# Editing a nanobody against a Mesorhizobium DUF2288 protein

Target, a DUF2288 domain-containing protein from Mesorhizobium: MKDGGPEYAQGDRVRLLRLSDEFLSGLPEEDVAELNTLIGREWTVEEWHEELGQLEISNALSQSATIHFAWVPPEWVERIR

Starting nanobody, numbered sequentially along the chain: QVQLVESGGGLVQAGGSLRLSCTASGRTFSIHLVAWFRQAPGKERDRVSAILWSTGRTWYHDSVKGRFTISRDNAKNTVYLQMNSLKPEDTAVYYCAAIGRFSRDSRSEYDYWGQGTQVTVSS

The two are predicted to dock like this:
Amino acid sequence: MKDGGPEYAQGDRVRLLRLSDEFLSGLPEEDVAELNTLIGREWTVEEWHEELGQLEISNALSQSATIHFAWVPPEWVERIR
Amino acid sequence: QVQLVESGGGLVQAGGSLRLSCTASGRTFSIHLVAWFRQAPGKERDRVSAILWSTGRTWYHDSVKGRFTISRDNAKNTVYLQMNSLKPEDTAVYYCAAIGRFSRDSRSEYDYWGQGTQVTVSS
Repeated sequence: MKDGGPEYAQGDRVRLLRLSDEFLSGLPEEDVAELNTLIGREWTVEEWHEELGQLEISNALSQSATIHFAWVPPEWVERIR
Repeated sequence: QVQLVESGGGLVQAGGSLRLSCTASGRTFSIHLVAWFRQAPGKERDRVSAILWSTGRTWYHDSVKGRFTISRDNAKNTVYLQMNSLKPEDTAVYYCAAIGRFSRDSRSEYDYWGQGTQVTVSS
């Protein structure tokens, strides 16, 4: 897609605005609980999969030493810088 | 966990067609993306097509565009690869693979793979 839209790069910072109920419904309750605390927080772009219109993002702010990785559409995030 | 099973491979003459199927079972609600890969002897495994599980958005490698079509039947948890106008260079073991939408401690990669199905295109 050659639109003039933003191109994401590895290391870019985004704010996760939401995860859909469908996204959460199949995950273990522990993961759902942690992910709900991370909505509204900064995540790091690991890769922009332009051909599929999907972002791969990560967050390591958890005290559990767990790093979360998720595939999300760009409409669920807002670019920070 | 997700299990993937391919079928539909075989021997076909150049110019012919085959339809591969990849049926998913287990925790299929965790699947984000299904892709077809192929690997010819002595070559690396290459992704030839992909489809997003929820939206149906597709991707094709340039070498197969216009000849291959990936599709999904939601009711059957099955992804298809329709291969038309087959060429000898399409000869390979074809694998379906899936990425989960969420993972811990490592990136979501193609973590689920089928056993592979042989496609042989004779000249």

All structures and binding effects here were computed, not measured, and may be mistaken.

## Round 1

H32→S, S103→A and D105→A were made together. In the binder's CDR1, H32 had hydrogen-bonded to target Q54 and touched W71, while in CDR3, S103 and D105 had paired backbone to backbone with target F69 and I67. Given these edits, the model expected diminished binding. No reliable complex emerged, and the loss could not be assigned to any single edit.

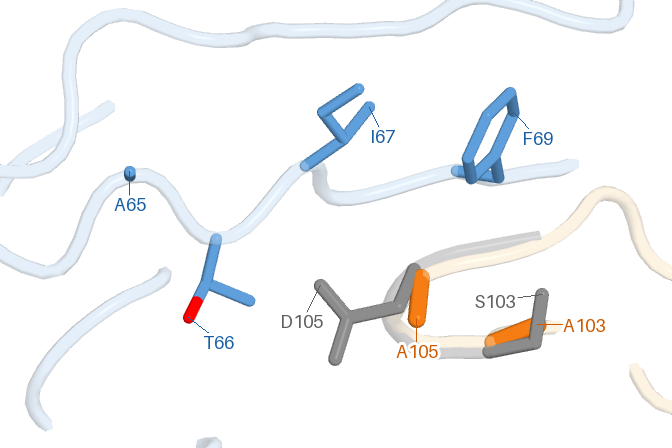
D105→A and S103→A near target T66, I67 and F69, with old side chains gray, new ones orange and target residues blue. Each close-up shows one of several predicted models, with close polar atoms joined by dashes; the discussion ignores those that don't recur across predictions.

## Round 2

S108→R lengthened a CDR3 residue that had only grazed target E56, F69 and W71. With it introduced, predicted affinity held about steady, and the parent sequence was kept. The arginine found no lasting partner, perhaps because binder R107 already occupied the nearby acidic patch.

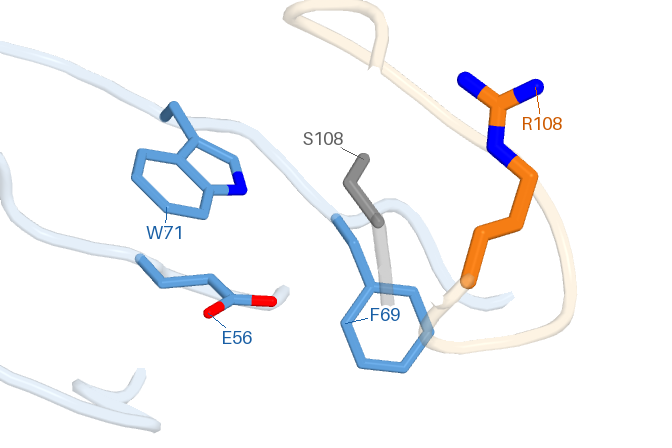
S108→R beside target E56, F69 and W71.

## Round 3

R104→Y replaced a CDR3 arginine that had formed salt bridges with target D31 and E34 and rested against T66. Carrying it, the nanobody was predicted to bind far more weakly than the parent sequence. Its placement became uncertain. Tyrosine has no positive charge to offer those helical carboxylates, which probably explained the loss.

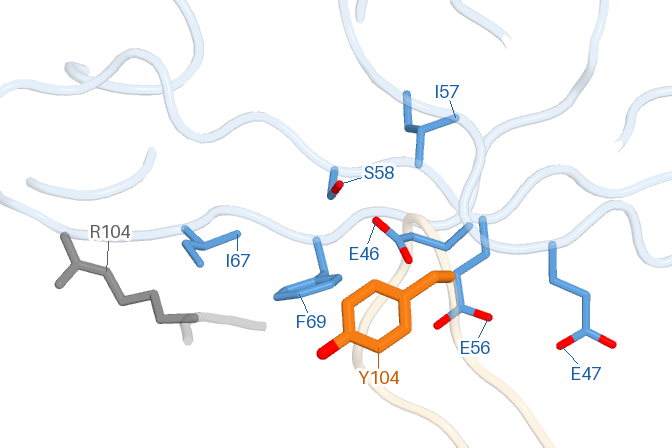
R104→Y overlaid on the earlier pose, with target E46, E47, E56, I67 and F69.

## Round 4

H32→P removed the binder imidazole that had engaged target Q54 and W71. Given this edit, the model expected poorer binding. It offered no dependable pose. Proline cannot supply a side-chain hydrogen bond and restricts the backbone, and either might have unsettled CDR1.

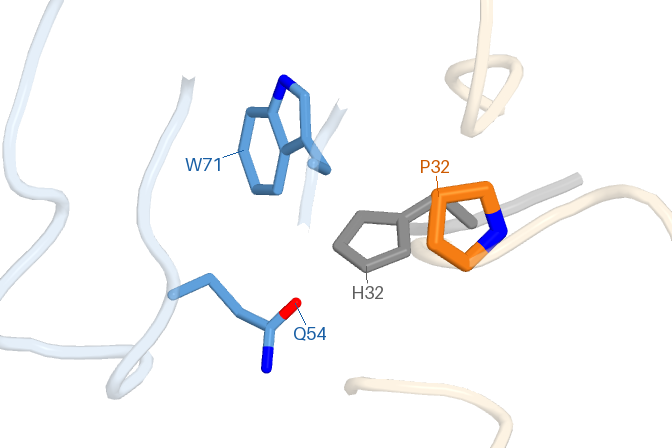
H32→P next to target Q54 and W71.

## Round 5

R101→Y and F102→Y altered neighbors in CDR3. R101 had touched target F23, hydrogen-bonded to its backbone and paired with the backbone of W71; F102 had lain against target D31, L35 and H68. With both introduced, predicted affinity rose, and this became the parent sequence.

Y101 kept the F23 packing and W71 pairing but lost the bond to F23. Y102 retained the old contacts, reached target F23 and L27, and hydrogen-bonded to H68. A ring with a polar tip plausibly suited this partly greasy, partly polar pocket, though neither edit was tested alone.

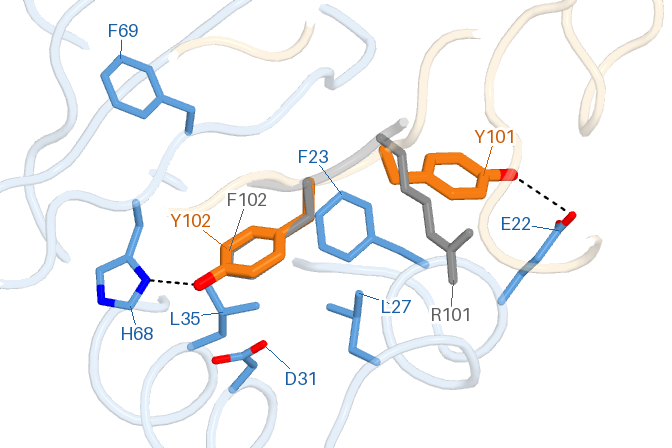
F102→Y and R101→Y among target F23, L27, D31, L35 and H68.

## Round 6

D105→T changed the binder residue that had hydrogen-bonded to the backbone of target I67. Carrying it, the nanobody was probably a far weaker binder than the parent sequence. No trustworthy pose showed why, but threonine branches right beside the main chain and may have crowded this close backbone pairing.

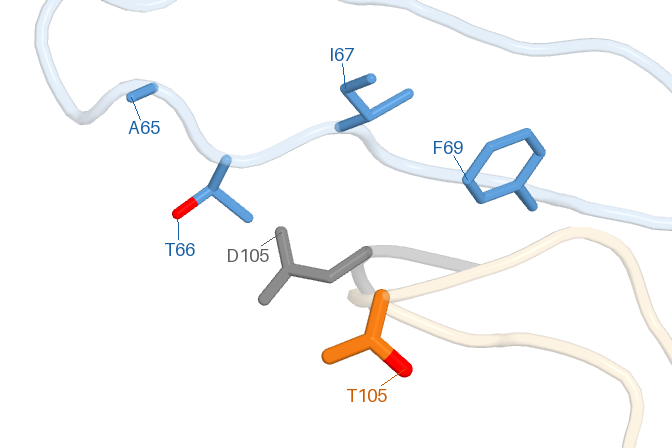
D105→T near target T66, I67 and F69.

## Round 7

I99→Y enlarged a CDR3 side chain that had leaned on target W71. Given this edit, the model expected reduced binding. Yet the tyrosine still touched W71 and added hydrogen bonds to it and to target E56. Binder Y102 lost contact with target F23 while Y101 gained contacts, so the contacts did not clearly explain the decline.

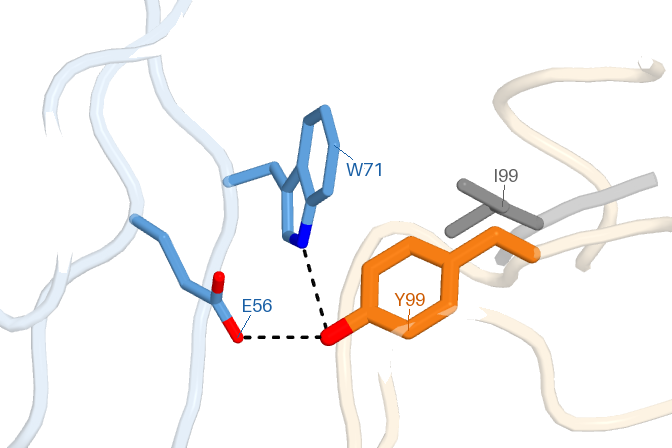
I99→Y beside target E56 and W71.

## Round 8

L52→T in CDR2 came with Y102→W and D105→M. Binder L52 had touched target Q54, Y102 had filled the pocket around target L35 and H68, and D105 had paired with target I67. With these introduced, predicted affinity fell steeply. The complex could not be placed reliably. Tryptophan might have overfilled the pocket, but either other edit could have been responsible.

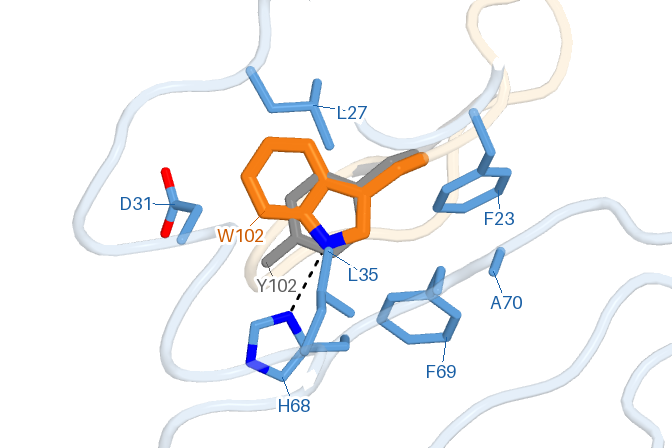
Y102→W among target F23, L27, D31, L35 and H68.

## Round 9

R107→L replaced a CDR3 arginine that had lain across target E46, E56 and F69, forming salt bridges with E47 and E56. Carrying it, the nanobody was likely a weaker binder than the parent sequence. Leucine still touched E46 and F69 but lost the salt bridges, suggesting that this acidic strand surface needed positive charge as well as packing.

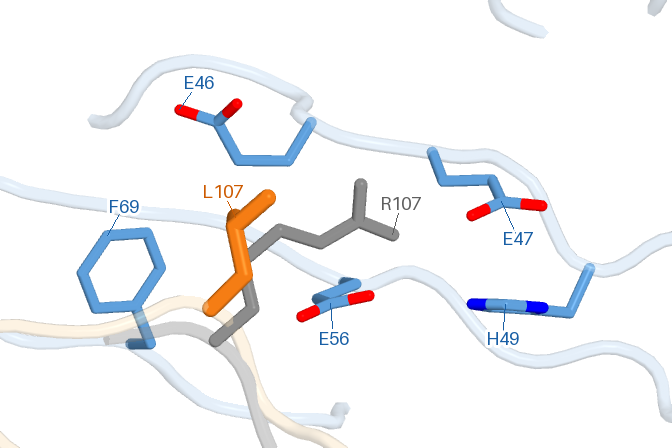
R107→L facing target E46, E47, E56 and F69.

## Round 10

S103→K changed a binder residue whose contact had been a backbone bond to target F69. Given this edit, the model expected improved binding, and the variant became the parent sequence. Lysine kept that bond without adding a direct contact, while binder L33 shifted from target L52 to W71. The contacts left the gain unexplained, although extra positive charge may have suited this acidic target.

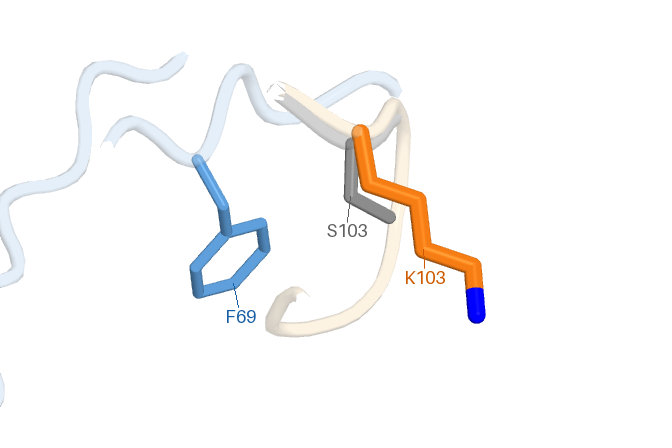
S103→K alongside target F69.

## Round 11

Y101→R, D105→A and S108→R were combined in CDR3. In the current parent sequence, Y101 had contacted target E22 and F23 and paired with W71, D105 had bonded to target I67, and the backbone of S108 had bonded to W71. With these introduced, predicted affinity rose sharply, making this the new parent sequence.

The restored R101 kept the W71 pairing, hydrogen-bonded to the backbones of target F23 and S25, and touched F23 and L27. A105 preserved the I67 pairing and met target F69, so aspartate was not essential there. R108 settled across target E46, E56 and F69, taking over the E47 and E56 salt bridges from binder R107. The binder's framework R47 also switched from target E51 to E47.

Shedding a carboxylate and adding arginines probably complemented the acidic surface. No edit could claim the credit alone, and since S108→R had changed little in round 2, its role seemed to depend on context.

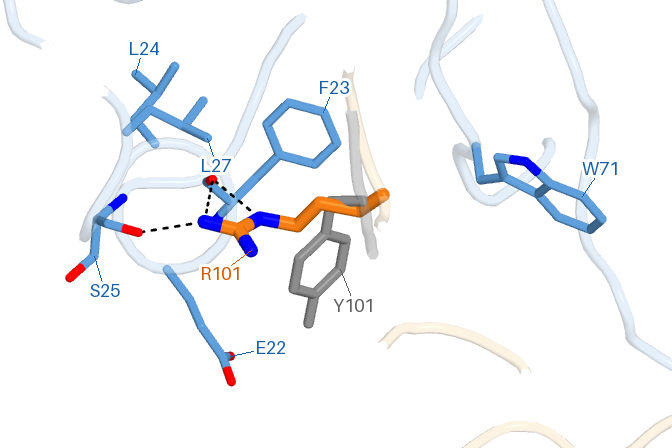
Y101→R near target E22, F23, S25, L27 and W71.

## Round 12

K103→Y replaced the binder lysine that had paired with target F69 and by now also rested against it. Carrying this edit, the nanobody was predicted to bind much more weakly than the parent sequence. No convincing pose was found. Both serine and lysine had worked here, so the bulky, rigid ring was a likelier problem than lost charge alone.

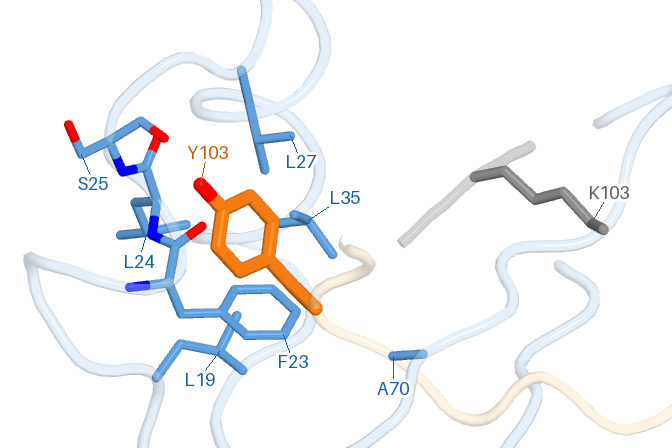
K103→Y superposed on the earlier pose, with target F23, L27, L35 and A70.

## Round 13

L33→E, R57→P and Y102→N spanned all three CDRs. Binder L33 had touched target W71, R57 had contacted target L52 and the backbone of E51, and Y102 had occupied its pocket. Given these edits, the model expected greatly diminished binding. The pose was unresolved. Added negative charge, a constrained CDR2 and a missing aromatic ring were all plausible causes that this round could not separate.

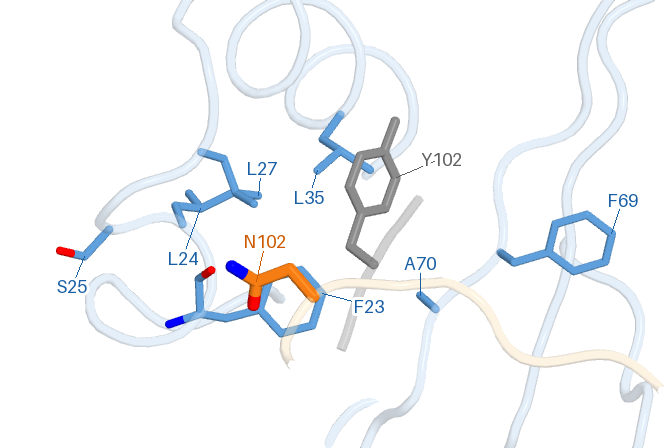
Y102→N overlaid on the earlier pose, with target F23, L27, L35 and F69.

## Round 14

I99→R and Y102→P were made together. Binder I99 had rested on target W71, and Y102 on target F23, L27, D31, L35 and H68. With both introduced, predicted affinity dropped sharply. The nanobody docked differently, with R99 bonding to the backbone of target I67 and P102 touching W71. Losing the ring may have removed an anchor for the original orientation, though the edits were confounded.

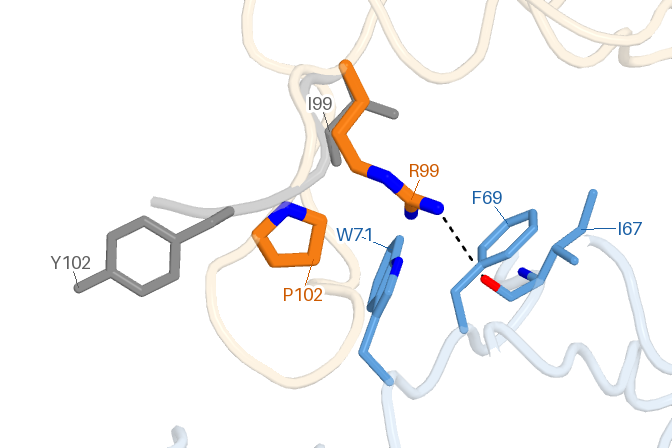
Y102→P and I99→R near target I67, F69 and W71, with the old binder laid onto the new pose.

## Round 15

R57→L changed the CDR2 residue that had touched target L52 and hydrogen-bonded to the backbone of E51. Carrying it, the nanobody was predicted to bind about as well as the parent sequence, which was retained. Leucine kept the packing and lost the hydrogen bond, suggesting that the bond contributed little.

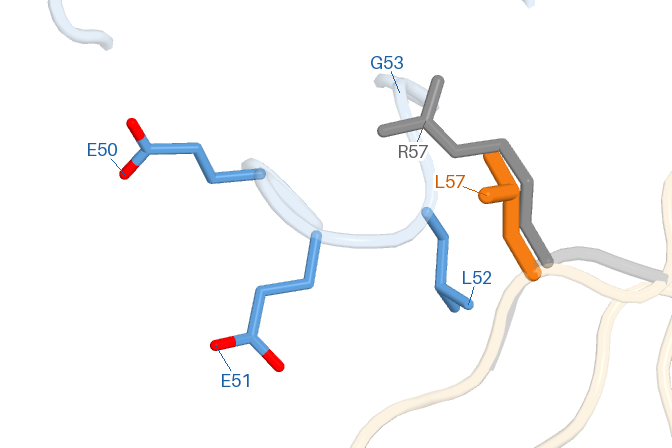
R57→L beside target E51 and L52.

## Round 16

Y102→P was made alone, removing the binder ring that had packed among target F23, L27 and L35 and hydrogen-bonded to H68. Given this edit, the model expected far poorer binding. It found no credible pose. Proline probably left the pocket empty and strained the loop, and this edit by itself could have accounted for the decline in round 14.

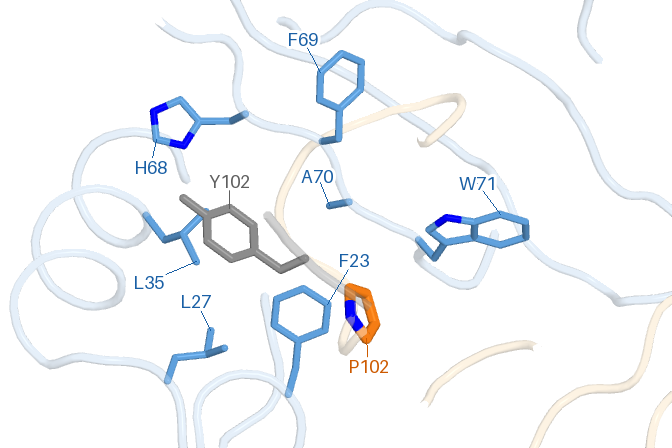
Y102→P placed on the earlier pose, with target F23, L27, L35 and H68.

## Round 17

R57→Y again replaced the binder arginine that had contacted target E51 and L52. With it introduced, predicted affinity was essentially unchanged, and the parent sequence stayed. Like leucine, tyrosine kept only the contact with target L52, so this site seemed to accept varied side chains able to cover it.

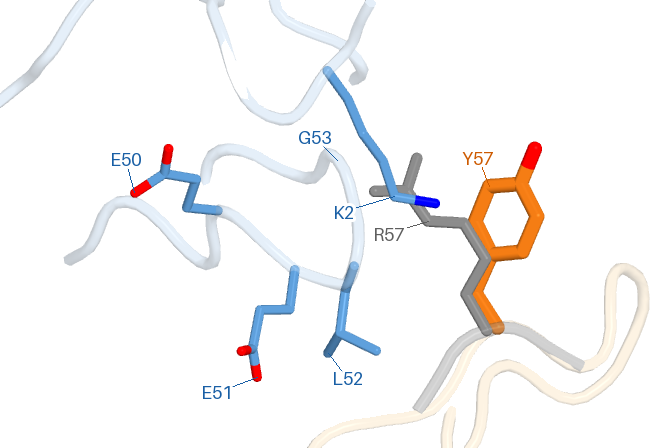
R57→Y beside target E51 and L52.

## What the predictions favor

The best design came from round 11 and carried F102→Y, S103→K, D105→A and S108→R. It was predicted to bind far better than the starting nanobody, with a confidently modelled interface.

Final sequence: QVQLVESGGGLVQAGGSLRLSCTASGRTFSIHLVAWFRQAPGKERDRVSAILWSTGRTWYHDSVKGRFTISRDNAKNTVYLQMNSLKPEDTAVYYCAAIGRYKRASRREYDYWGQGTQVTVSS

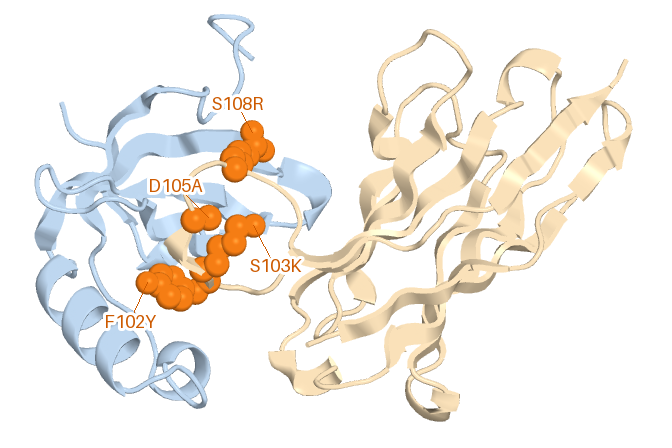
The final complex, with the target pale blue, the binder pale orange and side chains that differ from the start as orange spheres.

The predictions favor a CDR3 that runs along the target's edge strand, with binder positions 101, 103 and 105 pairing through their backbones with target W71, F69 and I67. The preferred combination has arginine at 101, flexible lysine at 103 and small alanine at 105. Beside this pairing, binder 102 needs an aromatic ring, apparently best tyrosine, for the pocket formed by target F23, L27, D31, L35 and H68.

Positive charge is favored at both acidic patches: binder R104 against target D31 and E34, and an arginine at binder 107 or 108 against target E47 and E56. Binder H32 and I99 are best kept near target Q54 and W71, whereas binder 57 accepts arginine, leucine or tyrosine against target L52.

The predictions argue against proline at binder 32 or 102, tyrosine at 99, 103 or 104, threonine at 105, and leaving either acidic patch without a positively charged partner.